Researcher: The target is the transcription factor Pcc1 from Agaricomycetes, possibly just one domain of it: MDSDWHTINIEIPFASNKHALIVKQVIEVDAELQPHAVKRELSVRDDKLIATFRTLTVRLARLTLNGFLENVDLVVRTIEVFGEGAEQKAS

The starting binder is a nanobody, numbered sequentially along its chain: QVQLQESGGGLVQPGGSLRLSCAASGDISSLSRSGWYRQSPGKQRELVATILKRVGPVHVYSVKGRFTISRENAKNAWYLQMNSLKPEDTGVYYCHAVDRSGRESWGQGTQVTVSS

This is the structural model for those sequences.
């Protein structure tokens, strides 16, 4: 147990396993900017994205979490604009 | 920038319940996130739960199943229903909002004390 690291563990539900996997795959493309101070683990279970962040400081945890949640919002918005809804309109 | 004010904190016995309210000064429908943080004695301020506009409620594992975040756009407010409270839940609870441009707003905090 390392008391110097701050850990955040969250679970984000999506409409389906497919959506959770898409969000995970897109976010995983981003390289960690400070890998010595921020560790990120992402996994999918059922329709949920499970995210664990370990950071050296509470400020880094807040910044990392804010950036992650903004990216989730962006990916979900992109799915809504260019995903199944847009393809279905063409039919 | 939205102004936030918490209410509903207090002293409660272990196993009890409280409902926190966050009143916002304006329309909340465009906020990208609306949520709750807490600061326990001797610790730093940490996320409890938040509502992502496009996804819905997200809770940290330590409160999942006991706490429920909800939002009423018509009242410009969101809430934290806290059930099965434990002494470890003691702290100052802050409401928190993030607008479309990423600007954060914080309330002043409300004290929750879980003690027999």
């Amino acid at each position: 147990m390392d008391s110097d690291w701050h850990t955040i563990n969250i679970e984000i539900p999506f409409a389906s396993n497919k959506h959770a996997l898409i969000v995970k795959q897109v976010i995983e493309v981003d390289a960690e900017l400070q890998p010595h101070a921020v560790k990120r683990e992402l996994s999918v279970r059922d329709d949920k994205l499970i995210a664990t962040f370990r950071t050296l400081t509470v400020r880094l945890a807040r910044l990392t979490l804010n950036g992650f949640l903004e990216n989730v919002d962006l990916v979900v918005r992109t799915i809504e604009v260019f995903g199944e809804g847009a393809e279905q309109k063409a039919s | 920038q939205v102004q936030l004010q918490e209410s509903g904190g207090g002293l409660v016995q272990p196993g009890g319940s409280l409902r926190l309210s966050c009143a916002a000064s304006g329309d909340i429908s465009s906020l990208s996130r609306s949520g709750w943080y807490r600061q326990s004695p001797g610790k730093q301020r940490e996320l409890v739960a938040t509502i992502l506009k496009r996804v819905g409620p997200v809770h940290v594992y330590s409160v999942k199943g006991r706490f429920t975040i909800s939002r009423e756009n018509a009242k410009n407010a969101w809430y934290l229903q806290m059930n099965s409270l434990k002494p470890e839940d003691t702290g100052v609870y802050y409401c928190h909002a993030v607008d479309r441009s990423g600007r954060e707003s914080w309330g002043q905090g409300t004290q929750v004390t879980v003690s027999s």

Where does it sit?

Modeller: All structures and outcomes here are computed rather than measured. The site joins a target helix, bearing L65, L69, V72, D73 and V76, to a strand running through N9, I10, E11 and I12. The nanobody's CDR2 lies across both, while its framework Y61 hydrogen-bonds to the strand, backbone to backbone.

Researcher: What happens with R33K in CDR1 and G102T in CDR3?

Modeller: Predicted binding is far weaker. The binder's R33 hydrogen-bonds to target N66 and rests against L69, while G102 has no lasting contact. The mutant cannot be placed reliably, and neither mutation can be blamed alone.

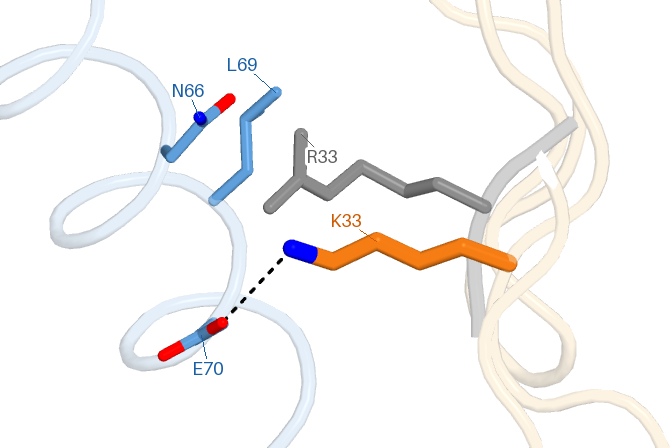
R33K beside target N66, L69 and E70, with the old side chain gray, the new one orange and target residues blue. These views use one predicted model apiece and draw its polar contacts as dashes; the discussion ignores those that don't recur across predictions.

Researcher: And V55L, in CDR2?

Modeller: This mutant is predicted to bind more tightly and becomes the running best. Valine meets target V76, whereas leucine also reaches F14, so its extra length probably covers more hydrophobic surface. The binder's Y37 also gains contact with target R62.

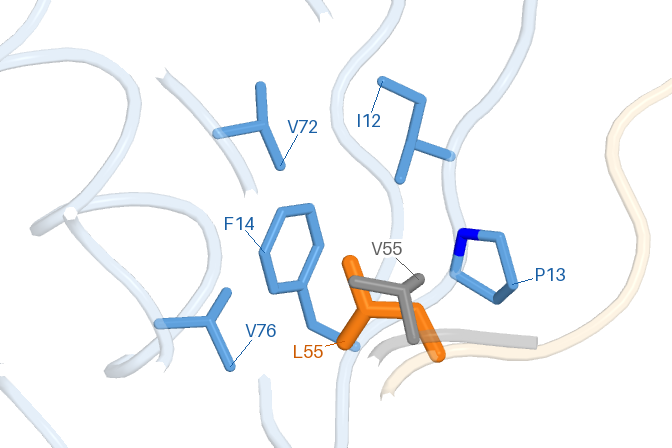
V55L with target I12, P13, F14, V72 and V76.

Researcher: What about L52I, in the same loop?

Modeller: It is expected to be a much weaker binder. L52 only grazes target I12 and L69, yet isoleucine leaves the binding mode uncertain. Branching nearer the backbone may disturb the loop, but such light contacts explain little.

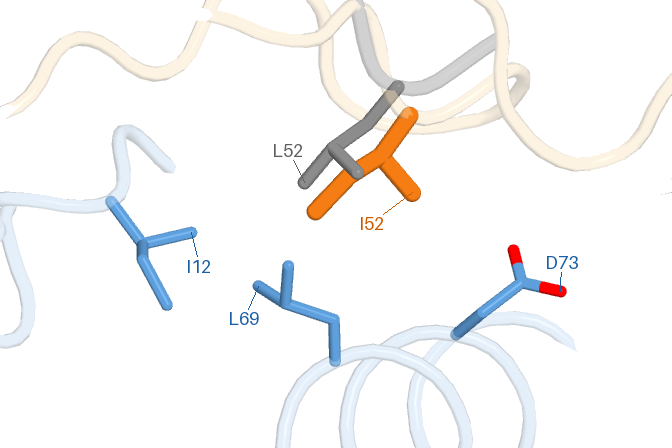
L52I with target I12, L69 and D73.

Researcher: Suppose R33K is paired with L52V.

Modeller: The pair is predicted to be strongly deleterious. In the running best, R33 forms a salt bridge with target E70 besides meeting N66 and L69, and L52 brushes I12 and L69. Lysine keeps the charge and valine stays hydrophobic, but no dependable complex emerges. Either could be responsible.

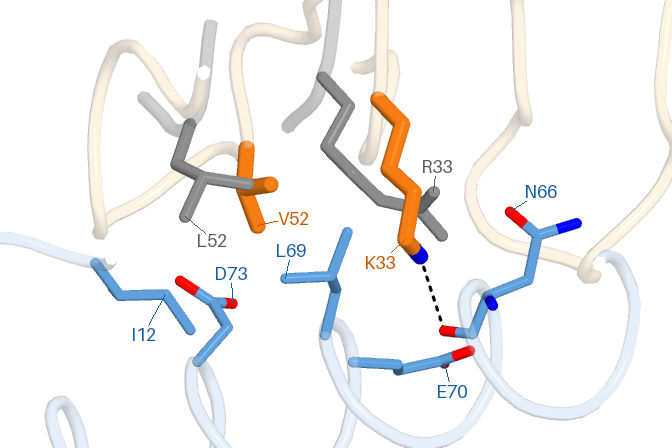
R33K and L52V with target I12, N66, L69, E70 and D73.

Researcher: How does R33E fare?

Modeller: Predicted binding is much weaker, with no settled arrangement on the target. In this orientation, glutamate would replace the salt bridge to target E70 with a like charge, a plausible cause.

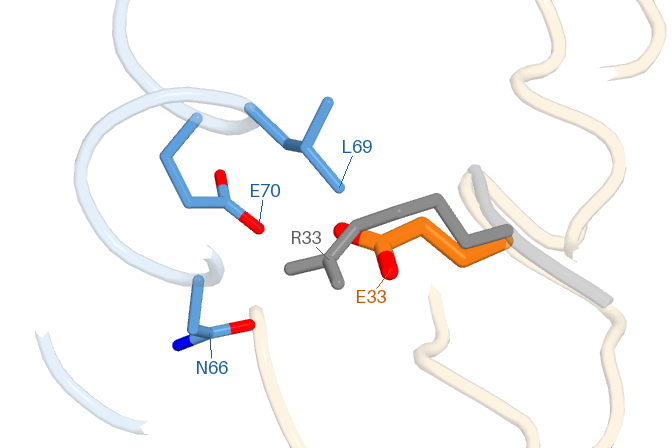
R33E, laid onto the earlier design's pose, with target N66, L69 and E70.

Researcher: What does V98E do in CDR3?

Modeller: The mutant is predicted to bind far more weakly. V98 lightly touches target E70, and with glutamate the docking becomes unreliable. Repulsion between the acids may contribute.

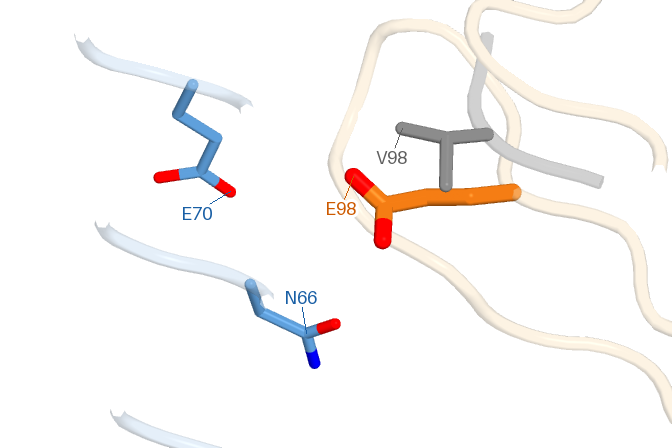
V98E with target N66 and E70.

Researcher: And R33E together with P57N in CDR2?

Modeller: This is expected to be a stronger binder, and both mutations join V55L in the running best. The nanobody shifts, and E33 keeps none of arginine's contacts. P57 skims target P13, and N57 skims E11 as well. The binder's R54 trades target V76 for L69, its L55 gains V72 and D73, and its Y37 and L47 let go of R62 and L65.

Since R33E alone does poorly, P57N makes the difference in that background, perhaps by freeing a backbone that proline constrains. Whether it helps without R33E is unknown.

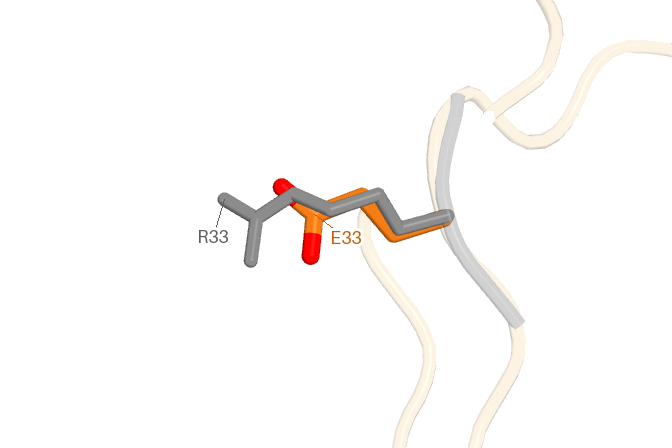
R33E, with the old binder laid onto the new pose and no target residue near enough to draw.

Researcher: What about L52V with G56F, both in CDR2?

Modeller: Predicted binding is weaker. V52 sits more firmly against target L69 than leucine does. G56 just grazes P13, while F56 meets I12, F14 and V76. The binder's L55 gains target R77 but loses V72. The ring may displace its neighbour, though the effects of the mutations cannot be separated.

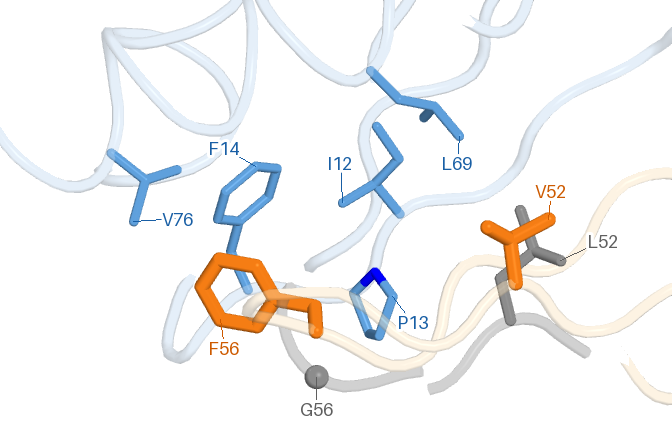
G56F and L52V with target I12, P13, F14, L69 and V76.

Researcher: How does V98E behave in this background?

Modeller: It is predicted to be deleterious. Neither valine nor glutamate holds a contact with the target here, so the interface offers no explanation.

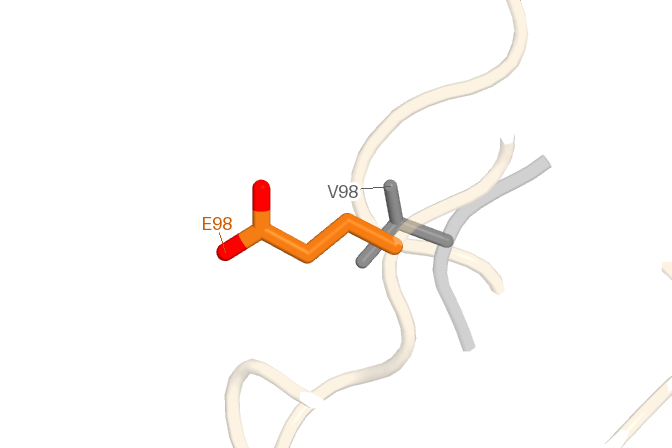
V98E, with no target residue close enough to draw.

Researcher: And K53T, in CDR2?

Modeller: The mutation is predicted to be beneficial and is carried into the running best. Neither side chain steadily touches the target, so any benefit is presumably indirect, through loop shape or overall charge.

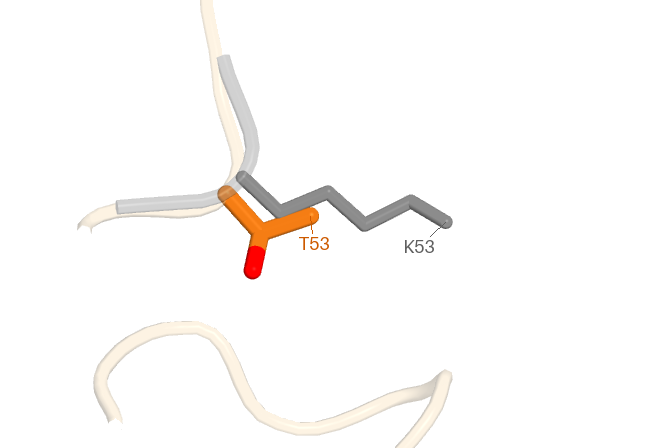
K53T, with no target residue within drawing range.

Researcher: What about its neighbour, with R54F?

Modeller: That mutant is expected to be a far weaker binder. Arginine lies against target L69. Phenylalanine keeps that contact and adds D73, while the binder's L55 picks up I12. A positive side chain may suit the surroundings of acidic E70 and D73 better than a ring, although R54 has no salt bridge in the running best.

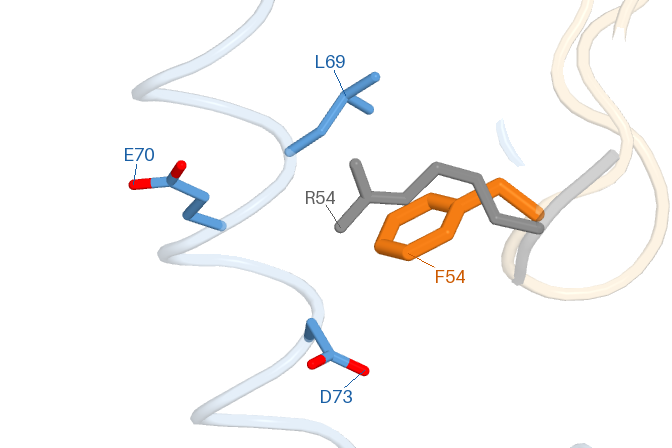
R54F with target L69, E70 and D73.

Researcher: Suppose L52S and R54P come together.

Modeller: Predicted binding is much weaker. L52 and R54 both border target L69, the leucine only lightly, and the mutant finds no trustworthy position. Serine removes hydrophobic bulk, while proline removes charge and restricts the backbone, so either might matter.

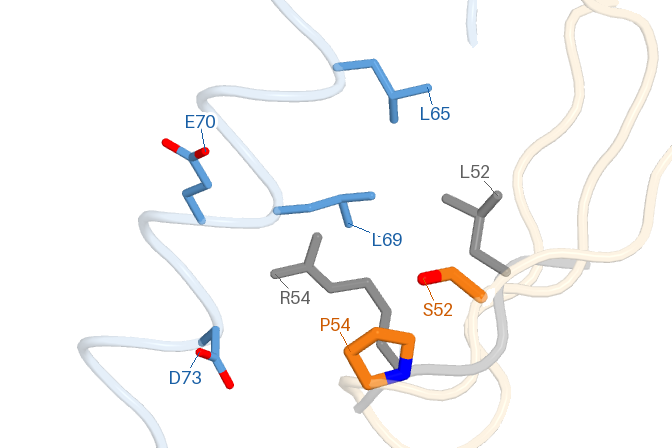
R54P and L52S with target L65, L69, E70 and D73.

Researcher: And L55V with G56Y?

Modeller: Together they are predicted to be strongly deleterious. Leucine's contacts with target V72 and D73 give way to valine's with V76. Where glycine skims P13, tyrosine presses against I12, V72, D73 and V76, hydrogen-bonding to D73 and to the backbone of L69 and D73. The binder's R54 also bridges to D73. These gains do not explain the result. Losing leucine or glycine's backbone freedom may outweigh them.

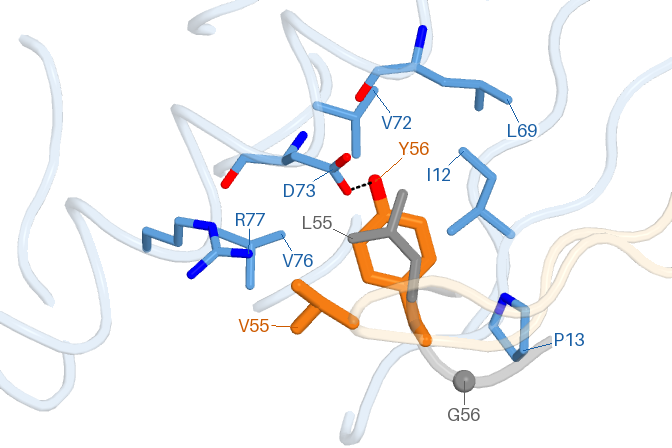
L55V and G56Y with target I12, P13, L69, V72, D73, V76 and R77.

Researcher: What does V58L do in CDR2?

Modeller: The mutant is predicted to bind far more weakly. V58 nestles against target I12 and L69, between strand and helix, and with leucine the placement becomes uncertain. That space probably suits a compact side chain.

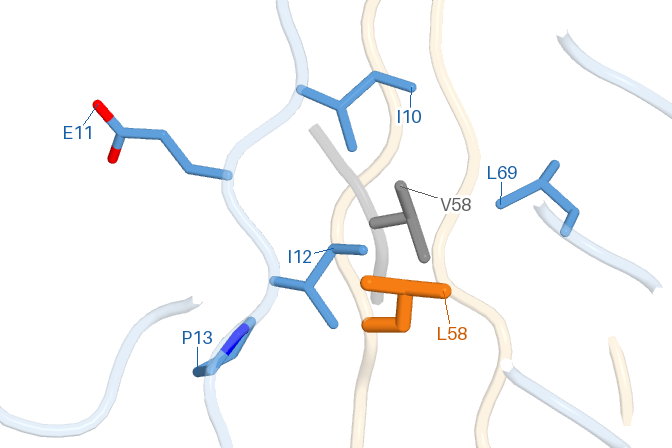
V58L with target I10, E11, I12, P13 and L69.

Researcher: How about N57K?

Modeller: It is expected to be a weaker binder. Both residues merely brush target E11 and P13, and lysine forms no salt bridge with E11. The unchanged contacts leave the loss unexplained.

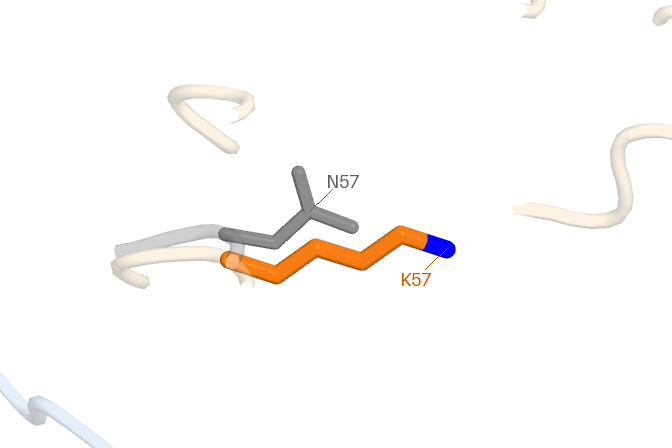
N57K, with no target residue near enough to show.

Researcher: And R54L?

Modeller: Predicted binding is weaker. Leucine loses arginine's contact with target L69, although the binder's L55 gains I12. As with phenylalanine, the missing positive charge may be the cost.

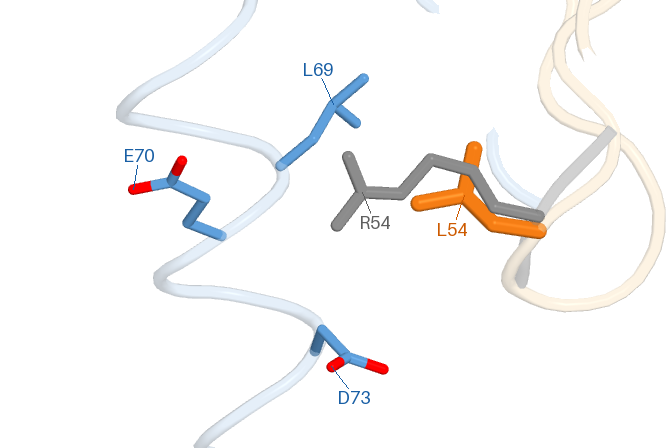
R54L with target L69, E70 and D73.

Researcher: What happens with E33L?

Modeller: It is predicted to be highly deleterious. E33 has no persistent target contact, yet leucine leaves no reliable binding mode. The contacts do not reveal why.

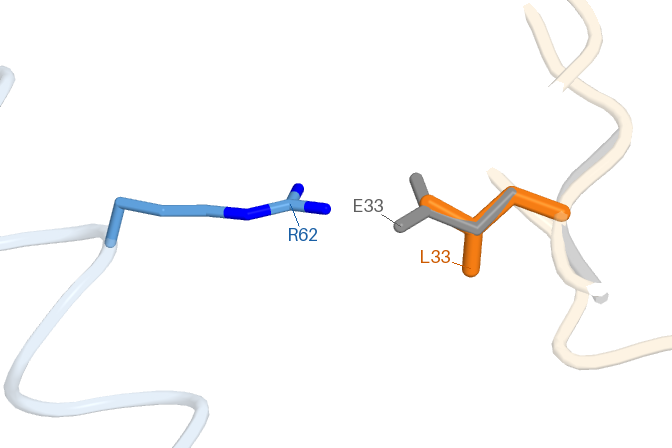
E33L, laid onto the earlier design's pose, with target R62.

Researcher: Which design is best overall?

Modeller: The one carrying R33E, K53T, V55L and P57N. It is predicted to bind far more tightly than the start, with a confidently modelled interface.

Its sequence is: QVQLQESGGGLVQPGGSLRLSCAASGDISSLSESGWYRQSPGKQRELVATILTRLGNVHVYSVKGRFTISRENAKNAWYLQMNSLKPEDTGVYYCHAVDRSGRESWGQGTQVTVSS

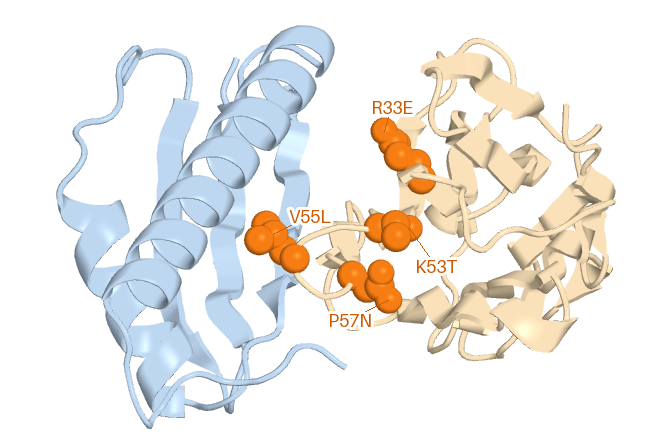
The final complex, with the target pale blue, the binder pale orange and side chains that differ from the start as orange spheres.

Researcher: So what does this target want from a binder?

Modeller: The predictions favor backbone pairing along its strand and well-fitted side chains against its helix. The binder's H59 and Y61 pair with the backbones of target E11 and N9, its K64 lies against N9, and its V60 covers I10 and L65, though none of these is mutated here. In CDR2, the preferences are compact valine at 58 against target I12 and L69, leucine at 55 against V72 and D73, and arginine at 54 over L69.

Binder positions with little direct contact matter too: predicted binding favors threonine at 53, leucine at 52, and glutamate at 33 when accompanied by asparagine at 57. The predictions argue against hydrophobic replacements at 54, leucine at 58 or 33, lysine at 57 and glutamate at 98. Aromatic residues at 56 also look unpromising despite their added contacts, though they appear only alongside other mutations.